An isoleucine sits in one of the target's loops, with glycine, asparagine and glycine just before it and phenylalanine just after, so a greasy pair follows a flexible, polar stretch. The loop belongs to a gamma-glutamylcyclotransferase family protein from Azospirillum humicireducens, and the binder set against it was a 78-residue minibinder. The structures described here were predicted, and the verdicts on binding were computed from those predictions, not measured.

Target: MPLLKRMPKKDSGMLFVYGSLRRGFHNHSYLQGTRFFGEGRTRPEFDLVDLGDFPAMVRPGRFHVQGEIYQVNRRTLDEVDLVEGNGIFYERIAEMIFTRTGEVECWLYVLIEPDTGSKPIAPLPDGVTKIWRRR

Starting binder: MEEEEEEEREEEKEFIYEAAELILERIIENLAKIKELEEEADDDDPELKEEIEYPKLNLKKLKFIFKAAVKKLDKLEQ

A model of the two together, with the target as the first chain:
Amino acid sequence: MPLLKRMPKKDSGMLFVYGSLRRGFHNHSYLQGTRFFGEGRTRPEFDLVDLGDFPAMVRPGRFHVQGEIYQVNRRTLDEVDLVEGNGIFYERIAEMIFTRTGEVECWLYVLIEPDTGSKPIAPLPDGVTKIWRRR
Amino acid sequence: MEEEEEEEREEEKEFIYEAAELILERIIENLAKIKELEEEADDDDPELKEEIEYPKLNLKKLKFIFKAAVKKLDKLEQ
Repeated sequence: MPLLKRMPKKDSGMLFVYGSLRRGFHNHSYLQGTRFFGEGRTRPEFDLVDLGDFPAMVRPGRFHVQGEIYQVNRRTLDEVDLVEGNGIFYERIAEMIFTRTGEVECWLYVLIEPDTGSKPIAPLPDGVTKIWRRR
Repeated sequence: MEEEEEEEREEEKEFIYEAAELILERIIENLAKIKELEEEADDDDPELKEEIEYPKLNLKKLKFIFKAAVKKLDKLEQ
């Protein structure tokens, strides 16, 4: 079974990032050369937890998770799968992401198994949205 | 039960082992980049300080993922 998962359809797709891959965070360079599509948030079916230097999205939960959407090709997605440990630590799934102009189907990463060492993240003032912030 | 479970476990071990090898390659690449930046570094430059910090944080996450892979392999070997 290959480590790298094929893109769904063609050589491009949408990737929703919410942690270290976001603009201004340390892993953003893996998205070098990609097109920024926009900001968005998930359905309120997730939680976001603090793993120290980066967060993890978990399910089930009751929060929207805020993030960014990038148009990626197969090569970029394969590399992100590797460095996120797809199938080992995270699992890449498809989710509808709410944006200003409508819903967009995106790939995103969720934690496979809960980590007992995680810390909670306080939601935004609306009480229902979480976002990763630099510490 | 016995044969199918053993095949699935062997396939999972092979997947994780291949992933760990590739992750190790990325770790080595990051170490080389950090060494190169440190050899050219001037510690008084704030922008260069940030430029070196990101590869170090990348390296920390890669090591974390590598450790997770090793832990999963250890579980599969018992």

That isoleucine is I88 of the target, and its neighbor is F89. Around them lay the target's L82 and V83, the acids E79, E84 and D53, and a second patch formed by G24, F25, H26 and F54. The binder met this surface with two helices. From helix 1, F15 and I16 touched I88, L22 and I23 touched L82, and R26 paired with E79. From helix 2, Y54 and L57 covered the H26 side, K60 and K61 faced acids, and F64, I65, A68 and A69 lined the I88–F89 side. This starting design was the first running best.

Step 1 was K61V. The binder's K61, in helix 2, hydrogen-bonded to S20, lay against F54 and formed a salt bridge with E84. The modelled interface deteriorated sharply, and the running best was kept. V61 had no reliably placed contacts. Valine is short and uncharged, so it could replace neither the salt bridge nor the hydrogen bond, which probably contributed.

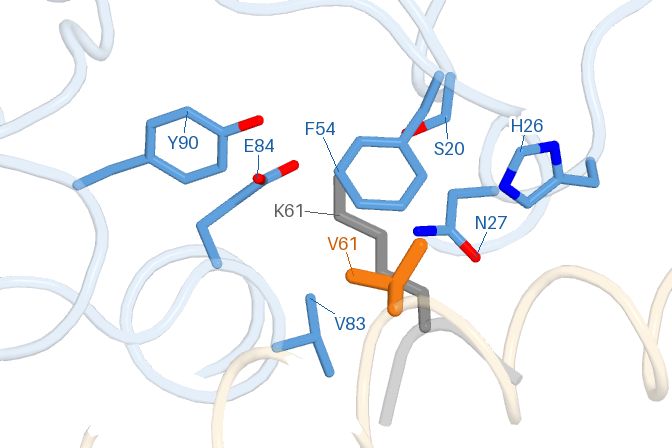
K61V in close-up, with the old side chain in gray, the new one in orange and target residues S20, H26, N27, F54, V83, E84 and Y90 in blue. Throughout, dashed lines are the polar contacts of just the one model drawn; a bond that most other predictions lack is treated as absent in the text.

Step 2 paired L62V with I65L, both in helix 2. L62 had rested on V83 and I65 on F89. The pair ranked lower, and neither mutation was carried forward. V62 no longer held a steady contact, while L65 touched both G85 and F89. R26 also lost its salt bridge with E79. The smaller valine may have left V83 uncovered, but the two mutations cannot be separated.

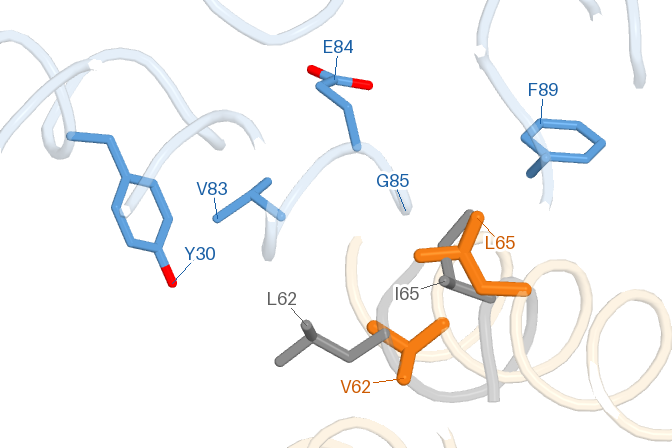
I65L and L62V in close-up, with target residues Y30, V83, E84, G85 and F89.

Step 3 was K72Q. In helix 2, K72 had hydrogen-bonded to the backbone of G87. Predicted affinity decreased greatly, so K72 stayed. Q72 still found a backbone hydrogen bond, now at I88, and lay against that residue, but I16 and A69 both lost I88. Glutamine lacks lysine's positive charge, which may have mattered, though the local contacts alone do not explain so large a drop.

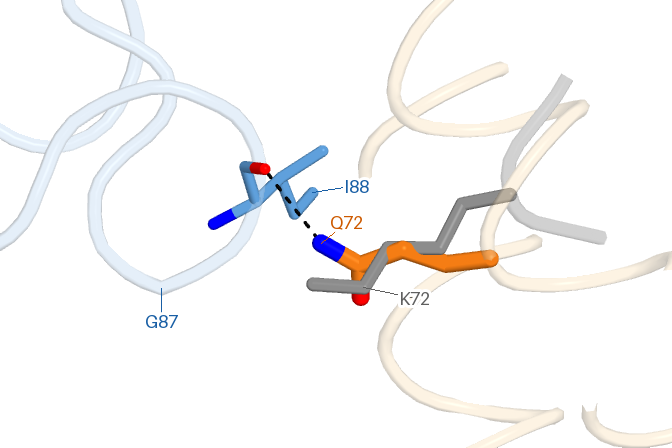
K72Q in close-up, with target residues G87 and I88.

Step 4 combined Y54F and A69V. Y54 had touched F25 and H26 and hydrogen-bonded to R134 and to the backbone of G24; A69 had sat against I88. By the score the pair was inferior, and the running best did not change. F54 kept F25 and H26 but, without a hydroxyl, had no hydrogen bonds. V69 still met I88. The whole pose shifted, and K72 lost its bond to G87, so the cause could lie with either mutation.

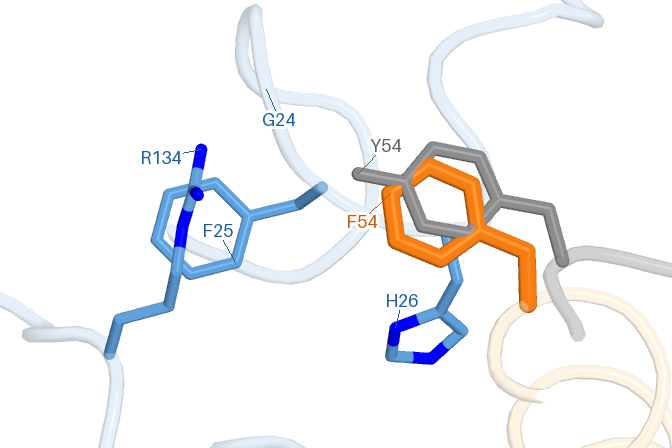
Y54F in close-up, with target residues G24, F25, H26 and R134.

Step 5 joined I16L in helix 1 to L57I in helix 2. I16 had touched I88, and L57 had touched H26 and D53. The modelled interface deteriorated, and both mutations were dropped. L16 and I57 kept the same partners as the residues they replaced. The losses were elsewhere: I23 came away from L82, and Y54 from F25 and the G24 backbone. The changed side-chain shapes may have disturbed the fit, but which one did so is unknown.

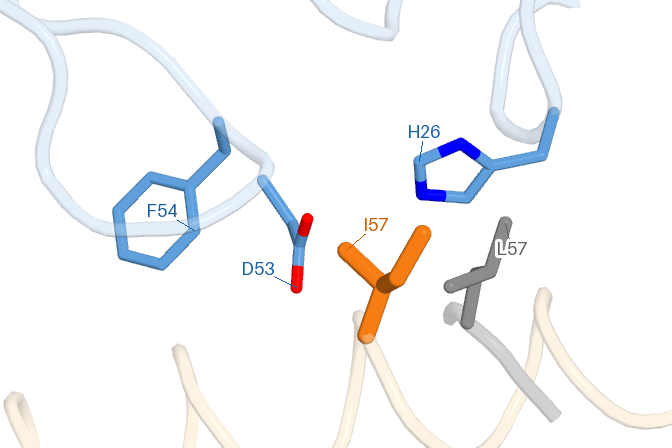
L57I in close-up, with target residues H26, D53 and F54.

Step 6 put L62I together with K72Y. L62 had covered V83, and K72 had bonded to the G87 backbone. The result was a lower predicted affinity, and the running best stood. I62 had no steady contact, and Y72 hydrogen-bonded to the backbone of M1 instead. R26 lost its salt bridge with E79. Tyrosine brings bulk but no positive charge, a possible reason, though L62I may share the blame.

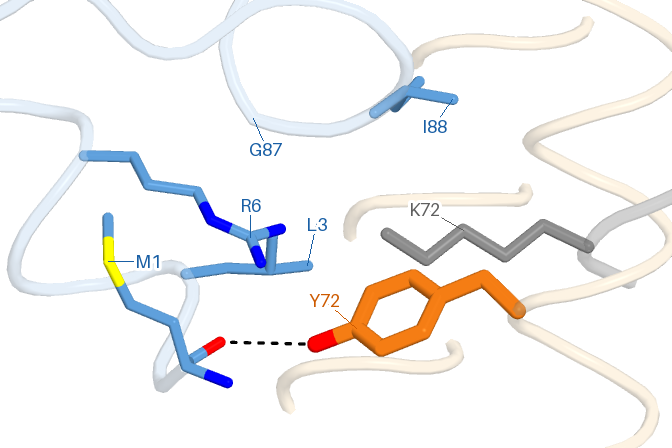
K72Y, from the step that also carried L62I, in close-up with target residues M1, L3, R6, G87 and I88.

Step 7 brought in Y54L and A69D. Y54 was the residue touching F25 and H26 and bonding to R134 and the G24 backbone; A69 was the small one against I88. The pair ranked far lower and was set aside. Neither new residue could be placed with confidence. A charged aspartate is a poor match for a greasy isoleucine, which may have hurt, but leucine's loss of tyrosine's ring and hydroxyl came at the same time.

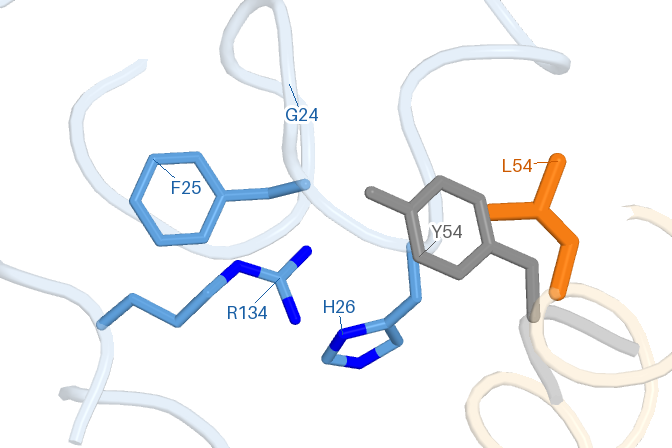
Y54L laid onto the earlier design's pose, with target residues G24, F25, H26 and R134.

Step 8 made L22W in helix 1 and K61L in helix 2. L22 had rested on L82; K61 had its hydrogen bond to S20, its contact with F54 and its salt bridge with E84. Predicted affinity fell, and the running best was unchanged. W22 reached P2 as well as L82, and L61 touched F54 and F89. Leucine gained greasy contact but gave up the polar partners, a plausible cost, though the tryptophan's effect was not isolated.

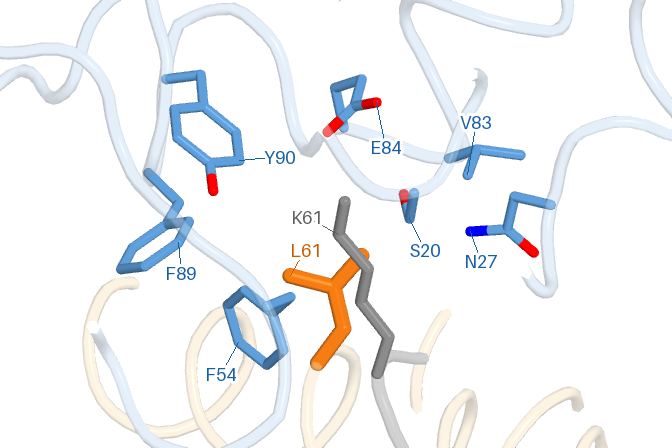
K61L in close-up, with target residues S20, N27, F54, V83, E84, F89 and Y90.

Step 9 tried L57Q with I65P. L57 had covered H26 and D53, and I65 had covered F89. The modelled interface was inferior to the running best, which remained in place. Q57 kept only H26, P65 still touched F89, and Y54 lost both F25 and the G24 backbone. Proline usually disrupts a helix, so it is a likely contributor, but the glutamine cannot be cleared.

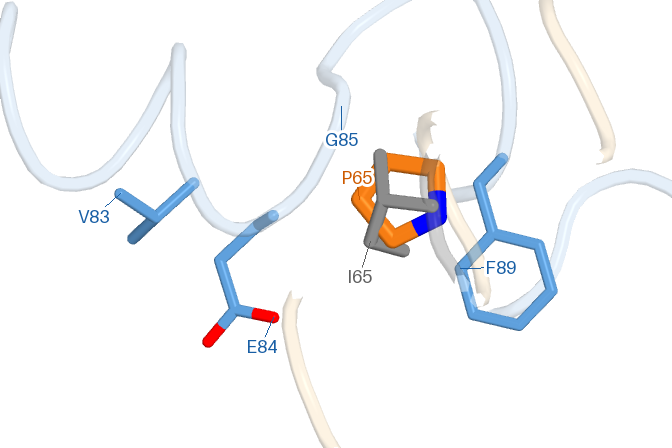
I65P in close-up, with target residues V83, E84, G85 and F89.

Step 10 returned to K72Y, this time alone. K72 still had its hydrogen bond to the G87 backbone in the running best. The modelled interface worsened greatly, and lysine was retained. Y72 settled into no dependable position. As before, the lost positive charge and the added bulk are reasonable suspects, but without readable contacts the reason stays open.

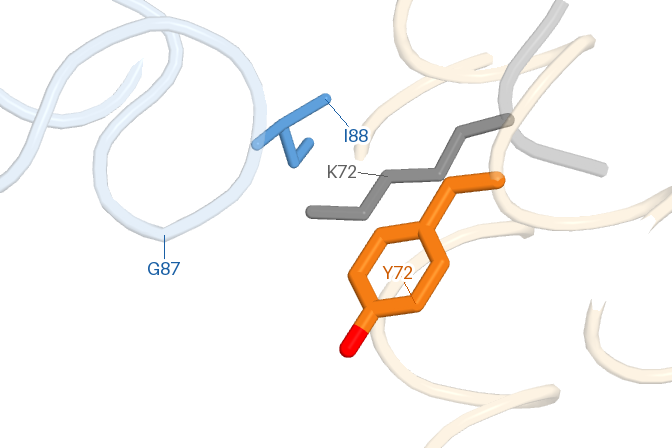
K72Y as a single mutation in close-up, with target residues G87 and I88.

Step 11 changed two helix 1 residues, F15E and A19Y. F15 had touched I88, while A19 had made only marginal contact with L82 and I88. Predicted affinity was essentially level, so the running best was not replaced. E15 only grazed P2 and L3. Y19 met L3, L82, G85 and I88 and hydrogen-bonded to the backbones of L82 and G85. The large, partly polar tyrosine may have offset losses that included Y54's contacts with F25 and G24.

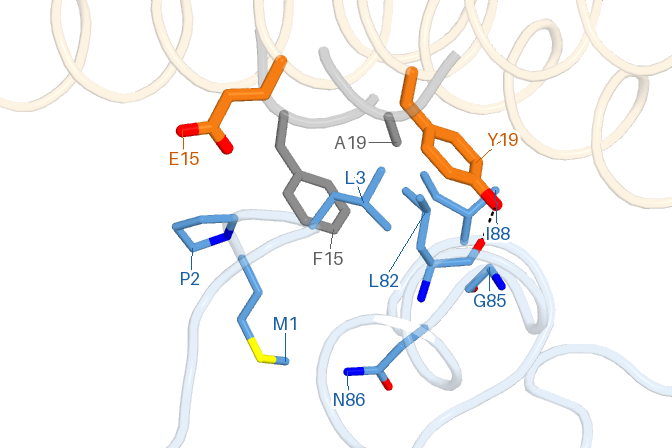
A19Y and F15E in close-up, with target residues M1, P2, L3, L82, G85, N86 and I88.

Step 12 coupled R26E with Y54M. R26 had lain against E79 and L82 with a salt bridge to E79; Y54 had its F25, H26, G24 and R134 contacts. The pair ranked far lower, and neither was adopted. E26 did little more than brush Y30, and M54 kept only H26. Placing a negative charge where one had paired with E79 probably hurt, though the methionine changed the interface too.

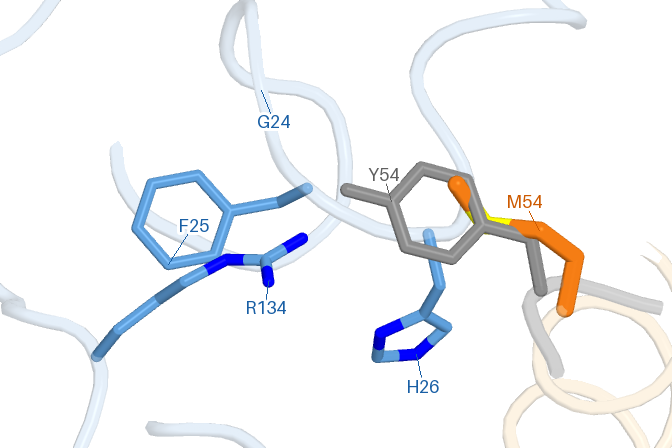
Y54M in close-up, with target residues G24, F25, H26 and R134.

Step 13 was L57V alone. L57 had rested on H26 and D53. Predicted affinity dropped markedly, and leucine stayed. V57 touched the same two residues, yet Y54 lost F25 and the G24 backbone, and L62 lost V83. Valine is smaller than leucine and may have filled the space less well, upsetting its neighbors.

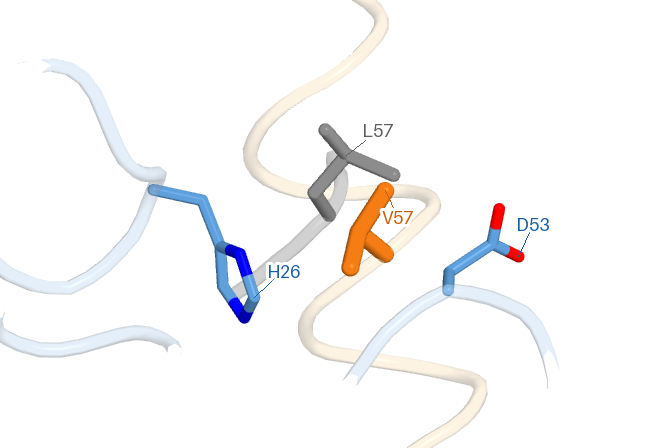
L57V in close-up, with target residues H26 and D53.

Step 14 was N58Q. N58, in helix 2, had made only slight contact with H26, N27, S29 and Y30. The modelled interface improved greatly, and N58Q was carried forward as the new running best. Q58 lay against H26, hydrogen-bonded to its backbone and also bonded to S29. Glutamine has the same amide as asparagine on a longer side chain, so added reach is the likely reason.

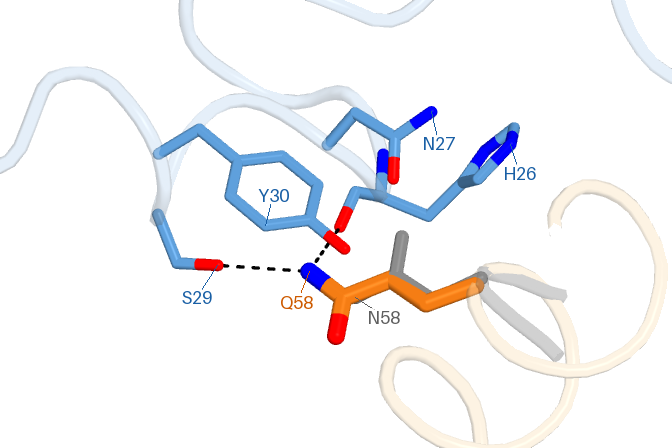
N58Q in close-up, with target residues H26, N27, S29 and Y30.

Step 15, built on N58Q, held R26K and F64Y. R26 had touched E79 and L82 and paired with E79; F64 had sat against F54 and F89. The combination was inferior by the score, and N58Q alone remained the running best. K26 kept the salt bridge and touched L82 and V83, while Y64 kept both phenylalanines and added a hydrogen bond to D115. The contacts do not explain the decline.

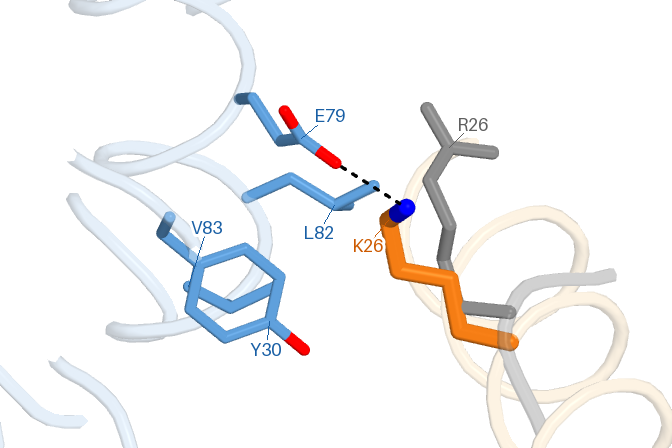
R26K in close-up, with target residues Y30, E79, L82 and V83.

Step 16, again built on N58Q, added A19Q and K61E. A19 had made marginal contact with L82 and I88; K61 now touched F54 and paired with E84, without its earlier bond to S20. The new design ranked higher, and both mutations joined N58Q in the running best. Q19 rested on L82 and I88. E61 hydrogen-bonded to S20, H26 and N27 and kept F54. Those polar partners may have outweighed its like charge near E84, but the share owed to Q19 is unknown.

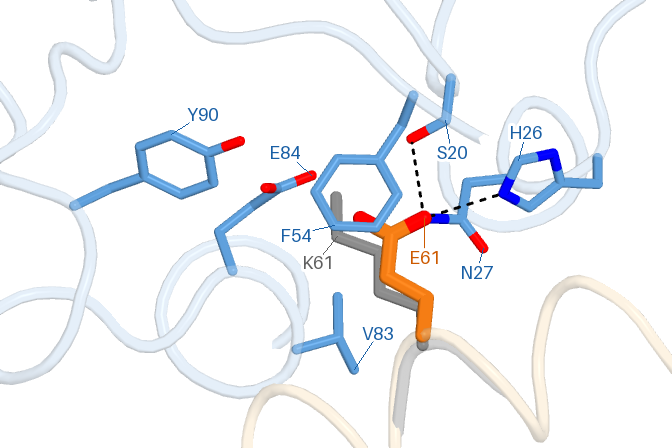
K61E in close-up, with target residues S20, H26, N27, F54, V83, E84 and Y90.

Step 17 was Y54D, on the design carrying A19Q, N58Q and K61E. Y54 had touched G24, F25 and H26 and hydrogen-bonded to the G24 backbone. Predicted affinity was about the same, so tyrosine stayed. D54 touched only H26. The contacts do not show why losing the rest cost so little.

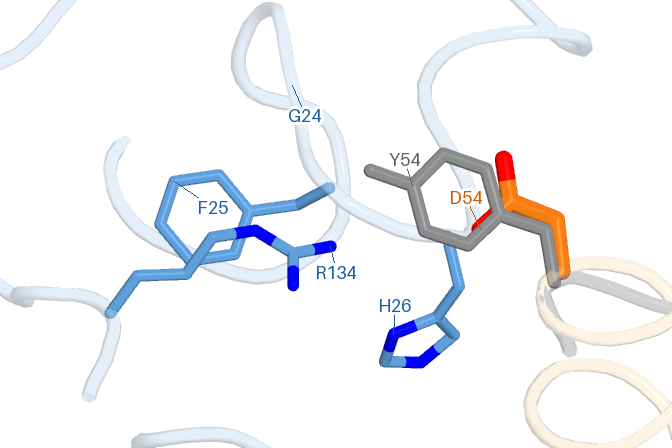
Y54D in close-up, with target residues G24, F25, H26 and R134.

The overall best was therefore the design from step 16, with A19Q, N58Q and K61E. Its modelled interface was far superior to that of the starting binder.

Final binder: MEEEEEEEREEEKEFIYEQAELILERIIENLAKIKELEEEADDDDPELKEEIEYPKLQLKELKFIFKAAVKKLDKLEQ

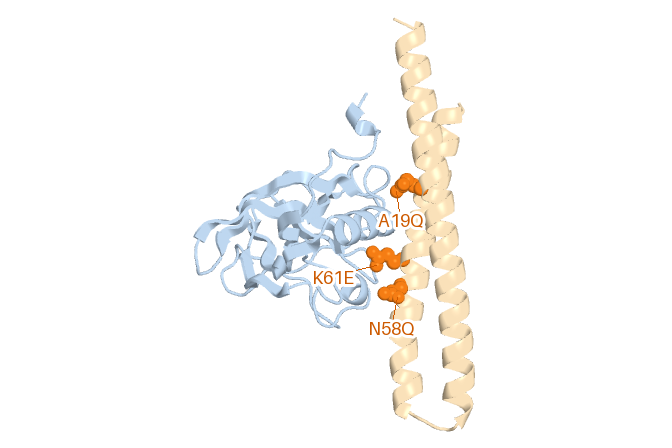
The whole final complex, with the target in pale blue, the binder in pale orange and the side chains that differ from the start as orange spheres.

For this target, the predictions favored a binder whose helix 2 carries long polar side chains toward the S20–S29 stretch. Position 58 gave the clearest lesson: glutamine, tested alone, was far better than asparagine. Position 61 wanted a side chain able to serve polar partners. Valine alone did badly and leucine did poorly in a pair, while glutamate came out ahead alongside A19Q, even near E84.

Position 57 favored leucine: valine alone was much worse, and isoleucine and glutamine sat in pairs that lost. Position 72 favored lysine, since glutamine and tyrosine each fell sharply as single mutations. At position 26 a positive charge suits E79, and the pair containing glutamate fared very badly, but arginine's edge over lysine was not isolated.

The L82–I88–F89 surface was met mainly by greasy side chains. At 62 and 65 the original leucine and isoleucine remain the safer choice, though every alternative there was tested in a pair. Position 19 has room for a larger, partly polar residue: glutamine was in a winning pair and tyrosine in a neutral one. Position 54 is less settled. Phenylalanine, leucine and methionine appeared in losing pairs, yet aspartate alone was neutral in the final background, so tyrosine is favored but not shown to be essential.

The main things to avoid are a short aliphatic residue at 61 or 57 and the loss of lysine at 72. More tentatively, because each came with a partner, the predictions also speak against an acid facing E79, an acid against I88 at position 69, and proline within helix 2.